Client: My target is a bacteriophage protein from Cupriavidus: MSAELPIAAAHPPGTPEHTSADAGTTSPAAAGLRPIERFNSDERLSRIVPQTDAGAVASYCSKFARDFLGAHLYFCSAKFTVARGGKVKALDDAFREAEAWFDAMMGSFTDRHQIEFALAYIDIPVKITHQFAGRLLRLVRKYDRLFAATLFCSAAGSVSSTEREEVMQLAAKRIAGIHLLCIPDNDKYAADGTRLPNNHELKD

My starting binder is a nanobody: QLQLVESGGGLVQAGGSMRLSCAASGSISRSSMGWHRQAPGKQRELVAAILFGYTYYDDSVKGRFTISRDNTKNTVYLQMNSLKVEDTAVYYCARFGYGRSPDIYWGQGTQVTVSS

Predicted complex (target, then binder):
């Protein structure tokens, strides 16, 4: 029982935190470096870029995490950059709900006797262009931890393969929910993040 | 450049069924795909999507419409059952951004008209 792993070249450890540098940055998608205090305002939309603008590295053991981030991280990042108003609130709420779901689900599996064994991790170089992109990377890390925890429980016989599959399908759905909000739908959002009916015009 | 071509639209009576197809000029096996529609005088809205690990349906079509994909034919389908007059619209296929590209590719659209 081992994950399929091509052996990746070693990457430097950790990305240092970075305070605002007046880089006079370029395009909206390229992101500047600065702290964010009020990202829920259209007029205060800000970007976070790691100090190591040459890239950051995230490590994952599941095929899902690698495939999802490789396929969709930059699409979502571009959409995060242009989100405004109630859309930003809807994204923040979706992240909070997903984060809470993963934390609760992990609690369900940490109370069981576990057998641990080595899993192969793959380093994924990424460029973080928005705070929600960093949040998405951390959310996918929660998925990856649940993937490992349920695999260990399954190997120990405390979780059936059917139960594990159901949990991991729900976990994938939580990640996909963030991706779904990035898909163009022309939906209007109220300031509280509520999606408005298609025949409703939003005047603000 | 990826091309998407929709087909299968036309006129159908309320309560009827129709299947739309979206043929892609390249592989879509790992892409997120969707169907949008635009009714006269309204904005384009998301109807259904195949996302990574998840299938989405708008509440107005849930239980009546089914999105599916045939990777060997690079084709996405929308099976529409129990059609209603309010389903009348131009239906567009889309492939959402993939890899390092945030671009969205749209098909030309196919008209679906549901008569009472």
């Amino acid at each position: 029982m081992s994950a399929e792993l091509p052996i990746a070249a070693a990457h430097p450890p950790g990305t240092p935190e970075h305070t605002s540098a007046d880089a006079g940055t370029t395009s909206p998608a390229a992101a500047g470096l600065r702290p964010i205090e009020r990202f829920n305002s259209d007029e205060r939309l800000s970007r976070i870029v790691p100090q190591t603008d040459a890239g950051a590295v995230a490590s994952y053991c599941s095929k899902f995490a690698r495939d999802f981030l490789g396929a969709h991280l930059y699409f979502c990042s571009a959409k995060f950059t242009v989100a405004r108003g109630g859309k930003v609130k809807a994204l923040d709420d979706a992240f909070r709900e997903a984060e809470a779901w993963f934390d609760a689900m992990m609690g369900s599996f940490t109370d069981r006797h576990q057998i641990e064994f080595a899993l192969a991790y793959i380093d994924i170089p990424v460029k973080i262009t928005h705070q929600f992109a960093g949040r998405l990377l951390r959310l996918v890390r929660k998925y990856d931890r649940l993937f490992a925890a349920t695999l260990f429980c399954s190997a120990a016989g405390s979780v059936s393969s059917t139960e594990r599959e159901e949990v991991m399908q729900l976990a994938a759905k939580r990640i996909a929910g963030i991706h779904l909000l990035c898909i163009p739908d022309n939906d209007k959002y109220a300031a509280d993040g509520t999606r408005l009916p298609n025949n409703h015009e939003l005047k603000d | 450049q990826l091309q998407l071509v929709e087909s299968g639209g036309g006129l159908v009576q309320a309560g009827g069924s129709m299947r739309l197809s979206c043929a892609a000029s390249g592989s879509i096996s790992r892409s997120s795909m969707g169907w949008h529609r635009q009714a006269p005088g309204k904005q384009r809205e998301l109807v259904a999507a195949i996302l990574f690990g998840y299938t989405y349906y708008d509440d107005s079509v849930k239980g009546r419409f089914t999105i599916s994909r045939d990777n060997t034919k690079n084709t996405v389908y929308l099976q529409m059952n129990s059609l209603k007059v309010e389903d009348t619209a131009v239906y567009y296929c889309a492939r959402f951004g993939y890899g390092r590209s945030p671009d969205i590719y749209w098909g030309q659209g196919t008209q679906v008209t549901v008569s009472s």

How does it sit?

Consultant: Every structure and outcome here is computed, with no experimental confirmation. Numbering runs sequentially along each chain, not by an antibody scheme.

The nanobody covers a mostly helical surface. In CDR1, Arg30 forms a salt bridge with target Asp67. In CDR2, Leu51 lies against target Ala176, His179, Leu180 and Ile183, and Phe52 against target Phe64, Asp67, Phe68 and His72. In CDR3, Phe96 and Ile104 share target Phe75 and Pro184, while Gly99 makes a backbone hydrogen bond with target Ala71.

Client: What would you expect from G97F with R100M?

Consultant: Expect far weaker binding. In the template, our best design so far, Gly97 just grazes target Ala71, His72 and Phe75, and Arg100 rests on target Tyr74. The variant cannot be placed reliably, so its contacts are unknown. A ring may not fit where glycine sits, but this round cannot separate the mutations.

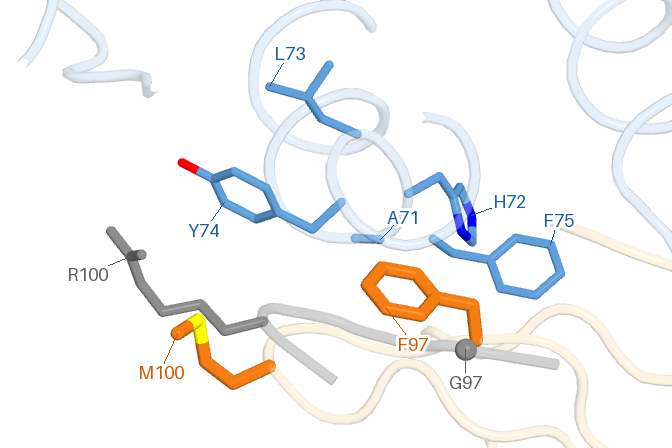
G97F and R100M are laid onto the earlier pose, with old side chains gray, new ones orange, and target Ala71, His72, Tyr74 and Phe75 blue. Throughout, dashed lines are the polar contacts of just the one model drawn; only those that persist from model to model count as bonds in the text.

Client: Would L51W with F52Y count as affinity-maturing?

Consultant: Yes, predicted affinity improves, and this becomes the template. Binder Trp51 trades leucine's contacts with target His179, Leu180 and Ile183 for Phe64, Phe68 and His72, hydrogen-bonding to the last. Binder Tyr52 gives up phenylalanine's packing on that aromatic patch and hydrogen-bonds to target Asp67. The pose shifts, and either mutation could supply the gain.

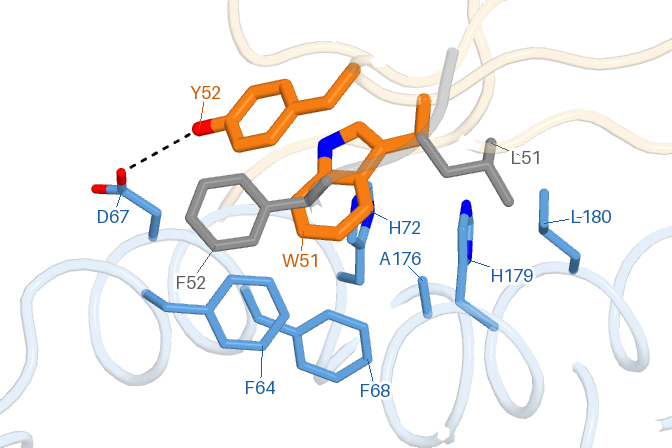
L51W and F52Y appear with target Phe64, Asp67, Phe68, His72 and His179.

Client: Would you keep or drop W51L with F96Y?

Consultant: Keep it as the template; modelled binding improves again. Binder Leu51 returns to target His179, Leu180 and Ile183, while binder Tyr52 picks up target Phe64. Binder Tyr96 retains phenylalanine's contacts with target Phe75 and Ile183 and adds Pro184. Neither mutation is isolated, but the two tyrosines are now the only differences from the start, so together they help.

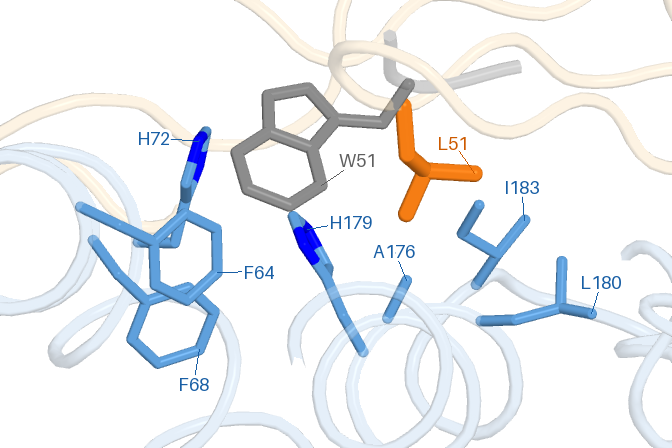
W51L is shown among target Phe64, Phe68, His72, His179, Leu180 and Ile183.

Client: What should I expect from P102S?

Consultant: Expect roughly unchanged binding, so the template stays. Binder Pro102 touches target Ala78, whereas serine touches target Tyr74. One small contact seems to substitute for another.

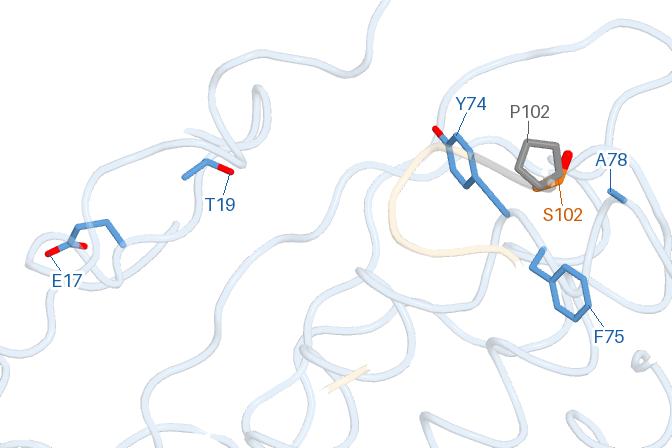
P102S is shown with target Tyr74, Phe75 and Ala78.

Client: Does Y52R with D58L mature affinity?

Consultant: No, predicted affinity falls sharply. Binder Tyr52 nestles among target Phe64, Phe68, His72, Ala176 and His179. Arginine instead pairs with target Asp67, close to the like charge of target Lys63. Binder Leu58 loses aspartate's salt bridge to target Arg195 and hydrogen bond to target Asn198. Lost aromatic packing and lost polar contacts could both contribute.

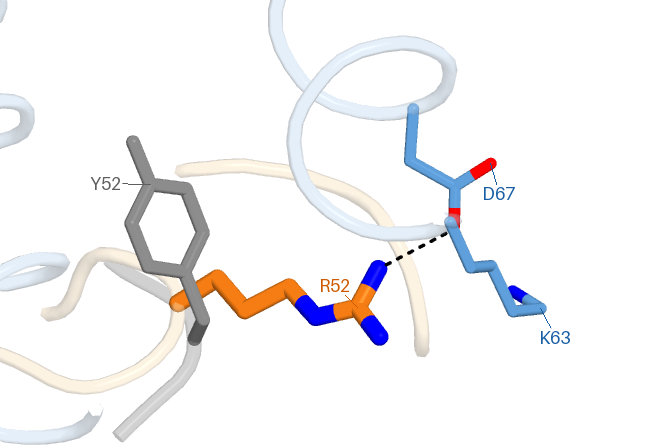
Y52R appears beside target Lys63 and Asp67, with the old binder laid onto the new pose.

Client: Is R30L with R100G worth keeping?

Consultant: Either way; predicted binding holds level, and the template stands. Binder Leu30 loses the salt bridge to target Asp67 but still touches it, keeps the backbone bond to target His72 and removes a like charge near target Lys63. Binder Gly100 gives up most contact with target Tyr74. Neither arginine looks essential, though opposing effects could cancel.

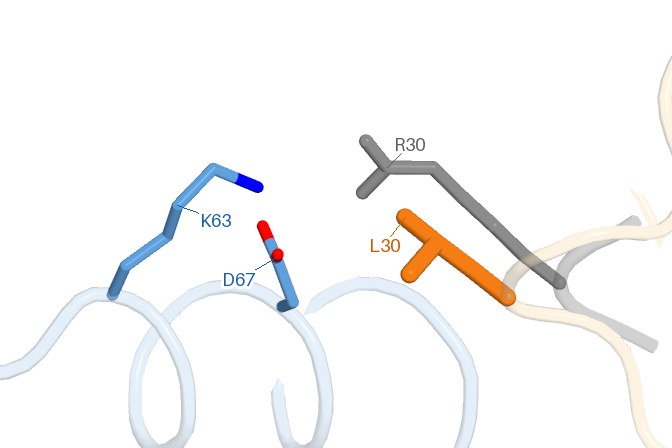
R30L is shown with target Lys63 and Asp67.

Client: What would G99I with R100Y do?

Consultant: Expect much weaker binding. Binder Ile99 loses glycine's backbone bond to target Ala71. Binder Tyr100 keeps the contact with target Tyr74, adds Gly70 and Ile124, and bonds to the Gly70 backbone. Glycine may allow a close approach that branched isoleucine prevents, although the pair leaves that unproven.

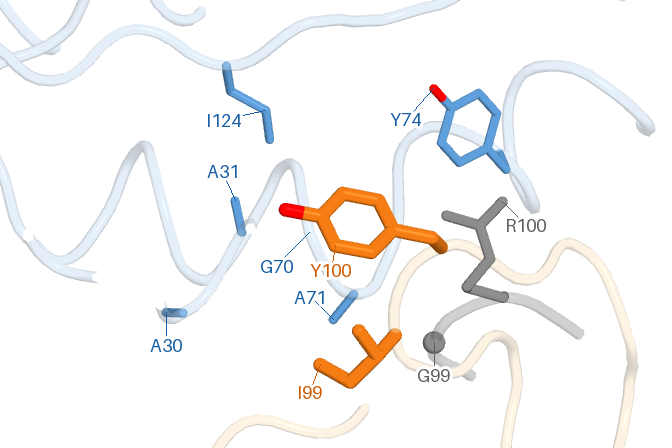
G99I and R100Y appear with target Gly70, Ala71, Tyr74 and Ile124.

Client: Would Y52L with G97N be a maturing change?

Consultant: No, it erodes predicted affinity severely. Binder Leu52 still reaches target Phe64, Phe68 and His72, but loses target Ala176 and the hydrogen bond to target His179. Binder Asn97 presses on target Ala71 and His72, which glycine only skims. That added contact may amount to crowding.

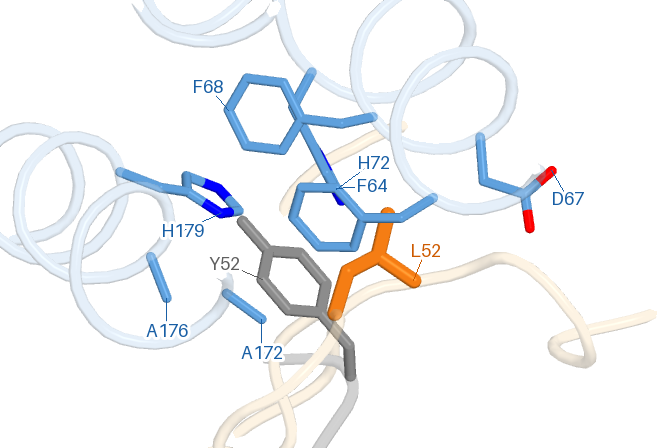
Y52L is shown among target Phe64, Asp67, Phe68, His72 and His179.

Client: Do I keep or drop Y52F with Y56K?

Consultant: Either would do; computed binding is about the same, so neither is carried forward. Binder Phe52 retains only target Phe64 from tyrosine's contacts. Binder Lys56 stays on target Leu180, as tyrosine does, adding a hydrogen bond to its backbone and a salt bridge to target Asp185. The gain may offset the loss.

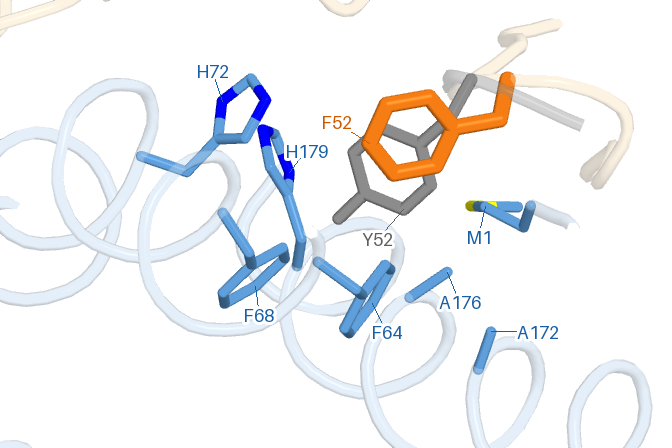
Y52F appears with target Phe64, Phe68, His72 and His179.

Client: What do you expect from I104V?

Consultant: Expect similar binding, leaving the template as it is. Binder Ile104 leans on target Phe75 and Pro184, which the shorter valine hardly reaches. That packing apparently contributes little, or binder His36 compensates by meeting target Pro184.

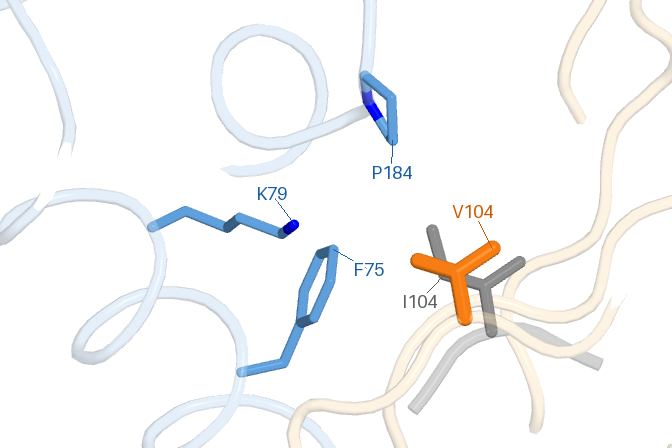
I104V is shown with target Phe75, Lys79 and Pro184.

Client: Is G97I affinity-maturing?

Consultant: No, modelled affinity drops steeply. Binder Gly97 lightly brushes target Ala71, His72 and Phe75, while isoleucine finds no stable contact and the pose moves. This round isolates the position: the loop probably needs glycine's small size or backbone freedom.

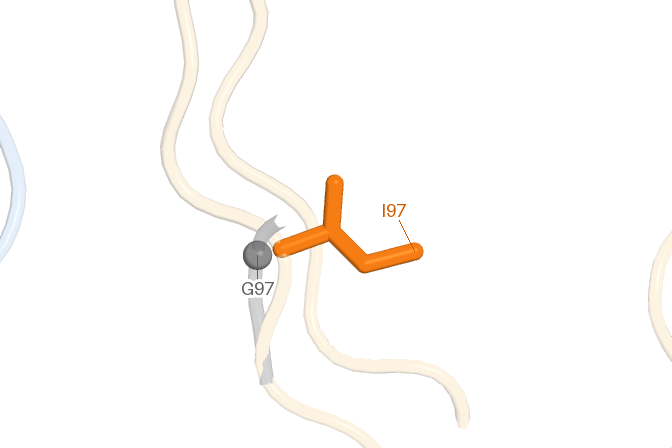
G97I is shown with the old binder laid onto the new pose and no target residue close enough to draw.

Client: Would you keep R30I with Y96F?

Consultant: Drop it; predicted binding suffers badly. Binder Ile30 loses both the salt bridge to target Asp67 and the backbone bond to target His72. Binder Phe96 holds target Ile183 but lets go of Phe75 and Pro184. Phenylalanine reaches both in the starting design, so I would not blame the missing hydroxyl alone.

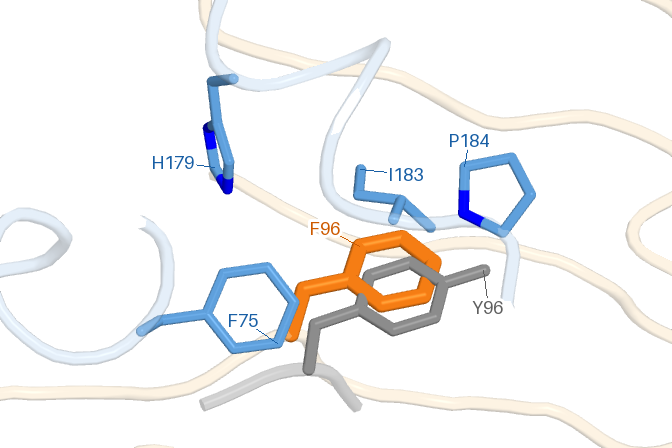
Y96F appears with target Phe75, His179, Ile183 and Pro184.

Client: What would you expect if G53E were applied?

Consultant: Expect stronger binding, making this the template. Neither glycine nor glutamate holds a steady target contact, so direct contacts do not explain it. As the pose shifts, binder Leu51 gains target His72 and Ala176 but leaves Ile183, and binder Leu46 gains target Pro184. The effect may be indirect, through CDR2's shape.

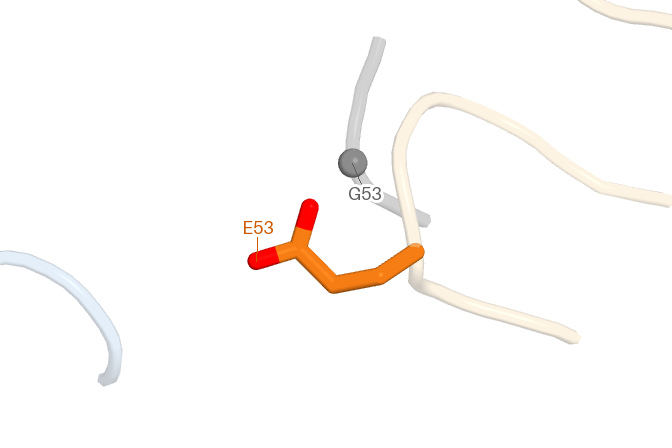
G53E is shown with no target residue near enough to draw.

Client: Does R30N with S32L mature affinity?

Consultant: No, computed affinity is far lower. Binder Asn30 still touches target Asp67 and bonds to its backbone, but the salt bridge is gone. Binder Leu32 replaces serine's hydrogen bond to target His179 with packing on His179 and Ile183. Either lost polar interaction might matter, as might leucine's bulk.

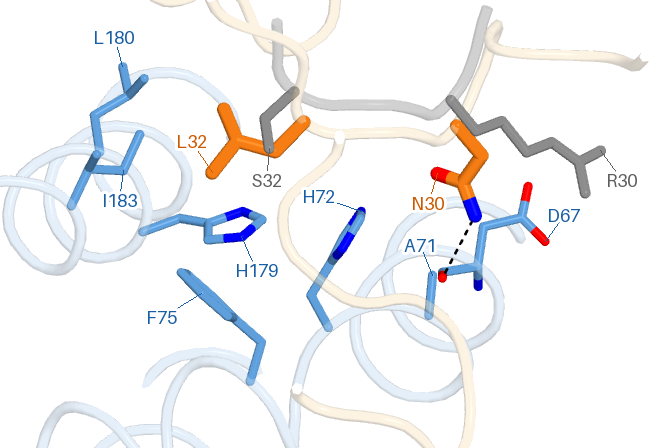
R30N and S32L appear with target Asp67, His72, His179 and Ile183.

Client: Keep or drop R30Q with G97L?

Consultant: Drop it; binding is predicted to be much weaker. Binder Gln30 stays against target Asp67 without arginine's charge. Binder Leu97, like glycine, scarcely meets the target, but its neighbors move: binder Gly99 loses its bond to target Ala71, and binder Arg100 leaves target Tyr74. That fits a side chain at 97 disturbing CDR3, though Gln30 may share the blame.

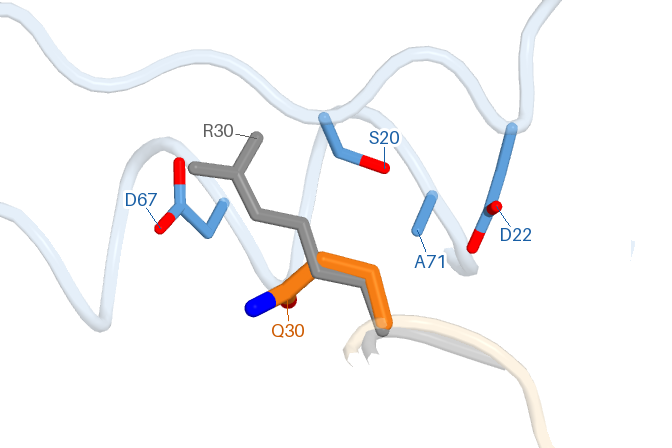
R30Q appears near target Asp67 and Ala71, with the old binder laid onto the new pose.

Client: What should I expect from S32Y?

Consultant: Expect weaker binding. Binder Ser32 hydrogen-bonds to target His179. Tyrosine instead bonds to the backbone of target Ala176 and lies against Ala176, His179 and Leu180, while binder Leu51 loses target His72 and His179. The ring seems to gain its contacts at its neighbor's expense.

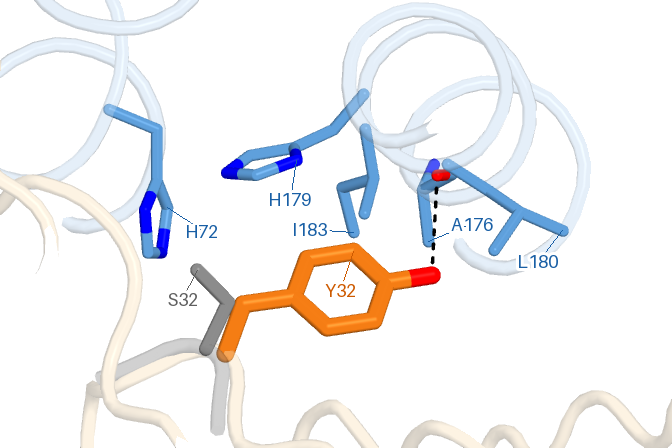
S32Y is shown with target His72, Ala176, His179 and Leu180.

Client: Would Y52L alone be affinity-maturing?

Consultant: No, predicted affinity declines. Binder Tyr52 spans target Phe64 and Phe68, whereas leucine reaches only Phe64. A broad aromatic ring probably suits those two rings better than a shorter, branched chain.

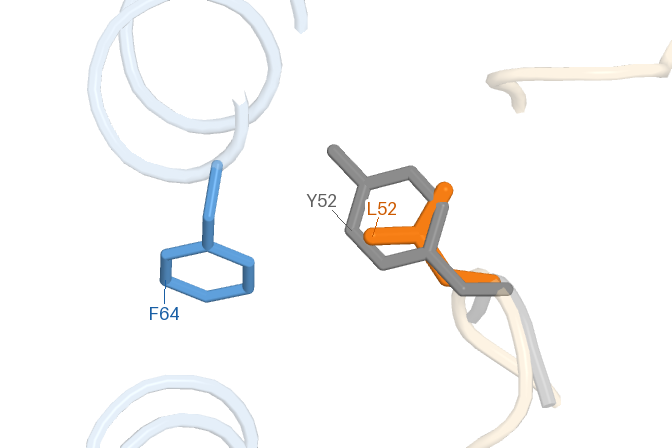
Y52L appears beside target Phe64, with the old binder laid onto the new pose.

Client: Which design comes out best overall?

Consultant: The template carrying F52Y, G53E and F96Y. Its interface is confidently modelled, and its predicted binding is far better than the starting design's: QLQLVESGGGLVQAGGSMRLSCAASGSISRSSMGWHRQAPGKQRELVAAILYEYTYYDDSVKGRFTISRDNTKNTVYLQMNSLKVEDTAVYYCARYGYGRSPDIYWGQGTQVTVSS

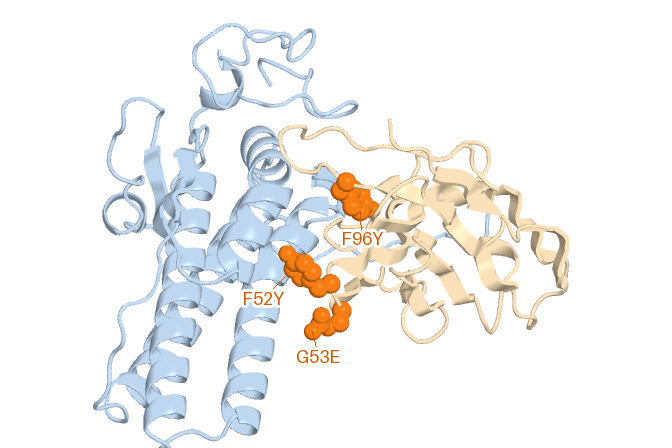
The whole final complex shows the target in pale blue, the binder in pale orange, and side chains that differ from the start as orange spheres.

Client: So what does this target want from a binder?

Consultant: The predictions favor aromatic rings on two hydrophobic patches: binder Tyr52 on target Phe64 and Phe68, and binder Tyr96 on target Phe75 and Ile183. The tyrosines help as a pair, with their separate shares unresolved. Binder Leu51 supplies nonpolar packing on target His72, Ala176 and His179, and small, polar Ser32 hydrogen-bonds to that same His179. Glutamate is favored at binder position 53, apparently indirectly.

They also favor keeping binder Gly97, since every variant replacing it fares far worse, and probably Gly99, with its backbone bond to target Ala71. Binder Arg30 pairs with target Asp67, though leucine is tolerated there alongside R100G. Binder positions 102 and 104 accept serine and valine. Avoid bulk at binder positions 32 and 97, avoid losing the ring at 52, and be wary of larger side chains whose new contacts displace those of their neighbors.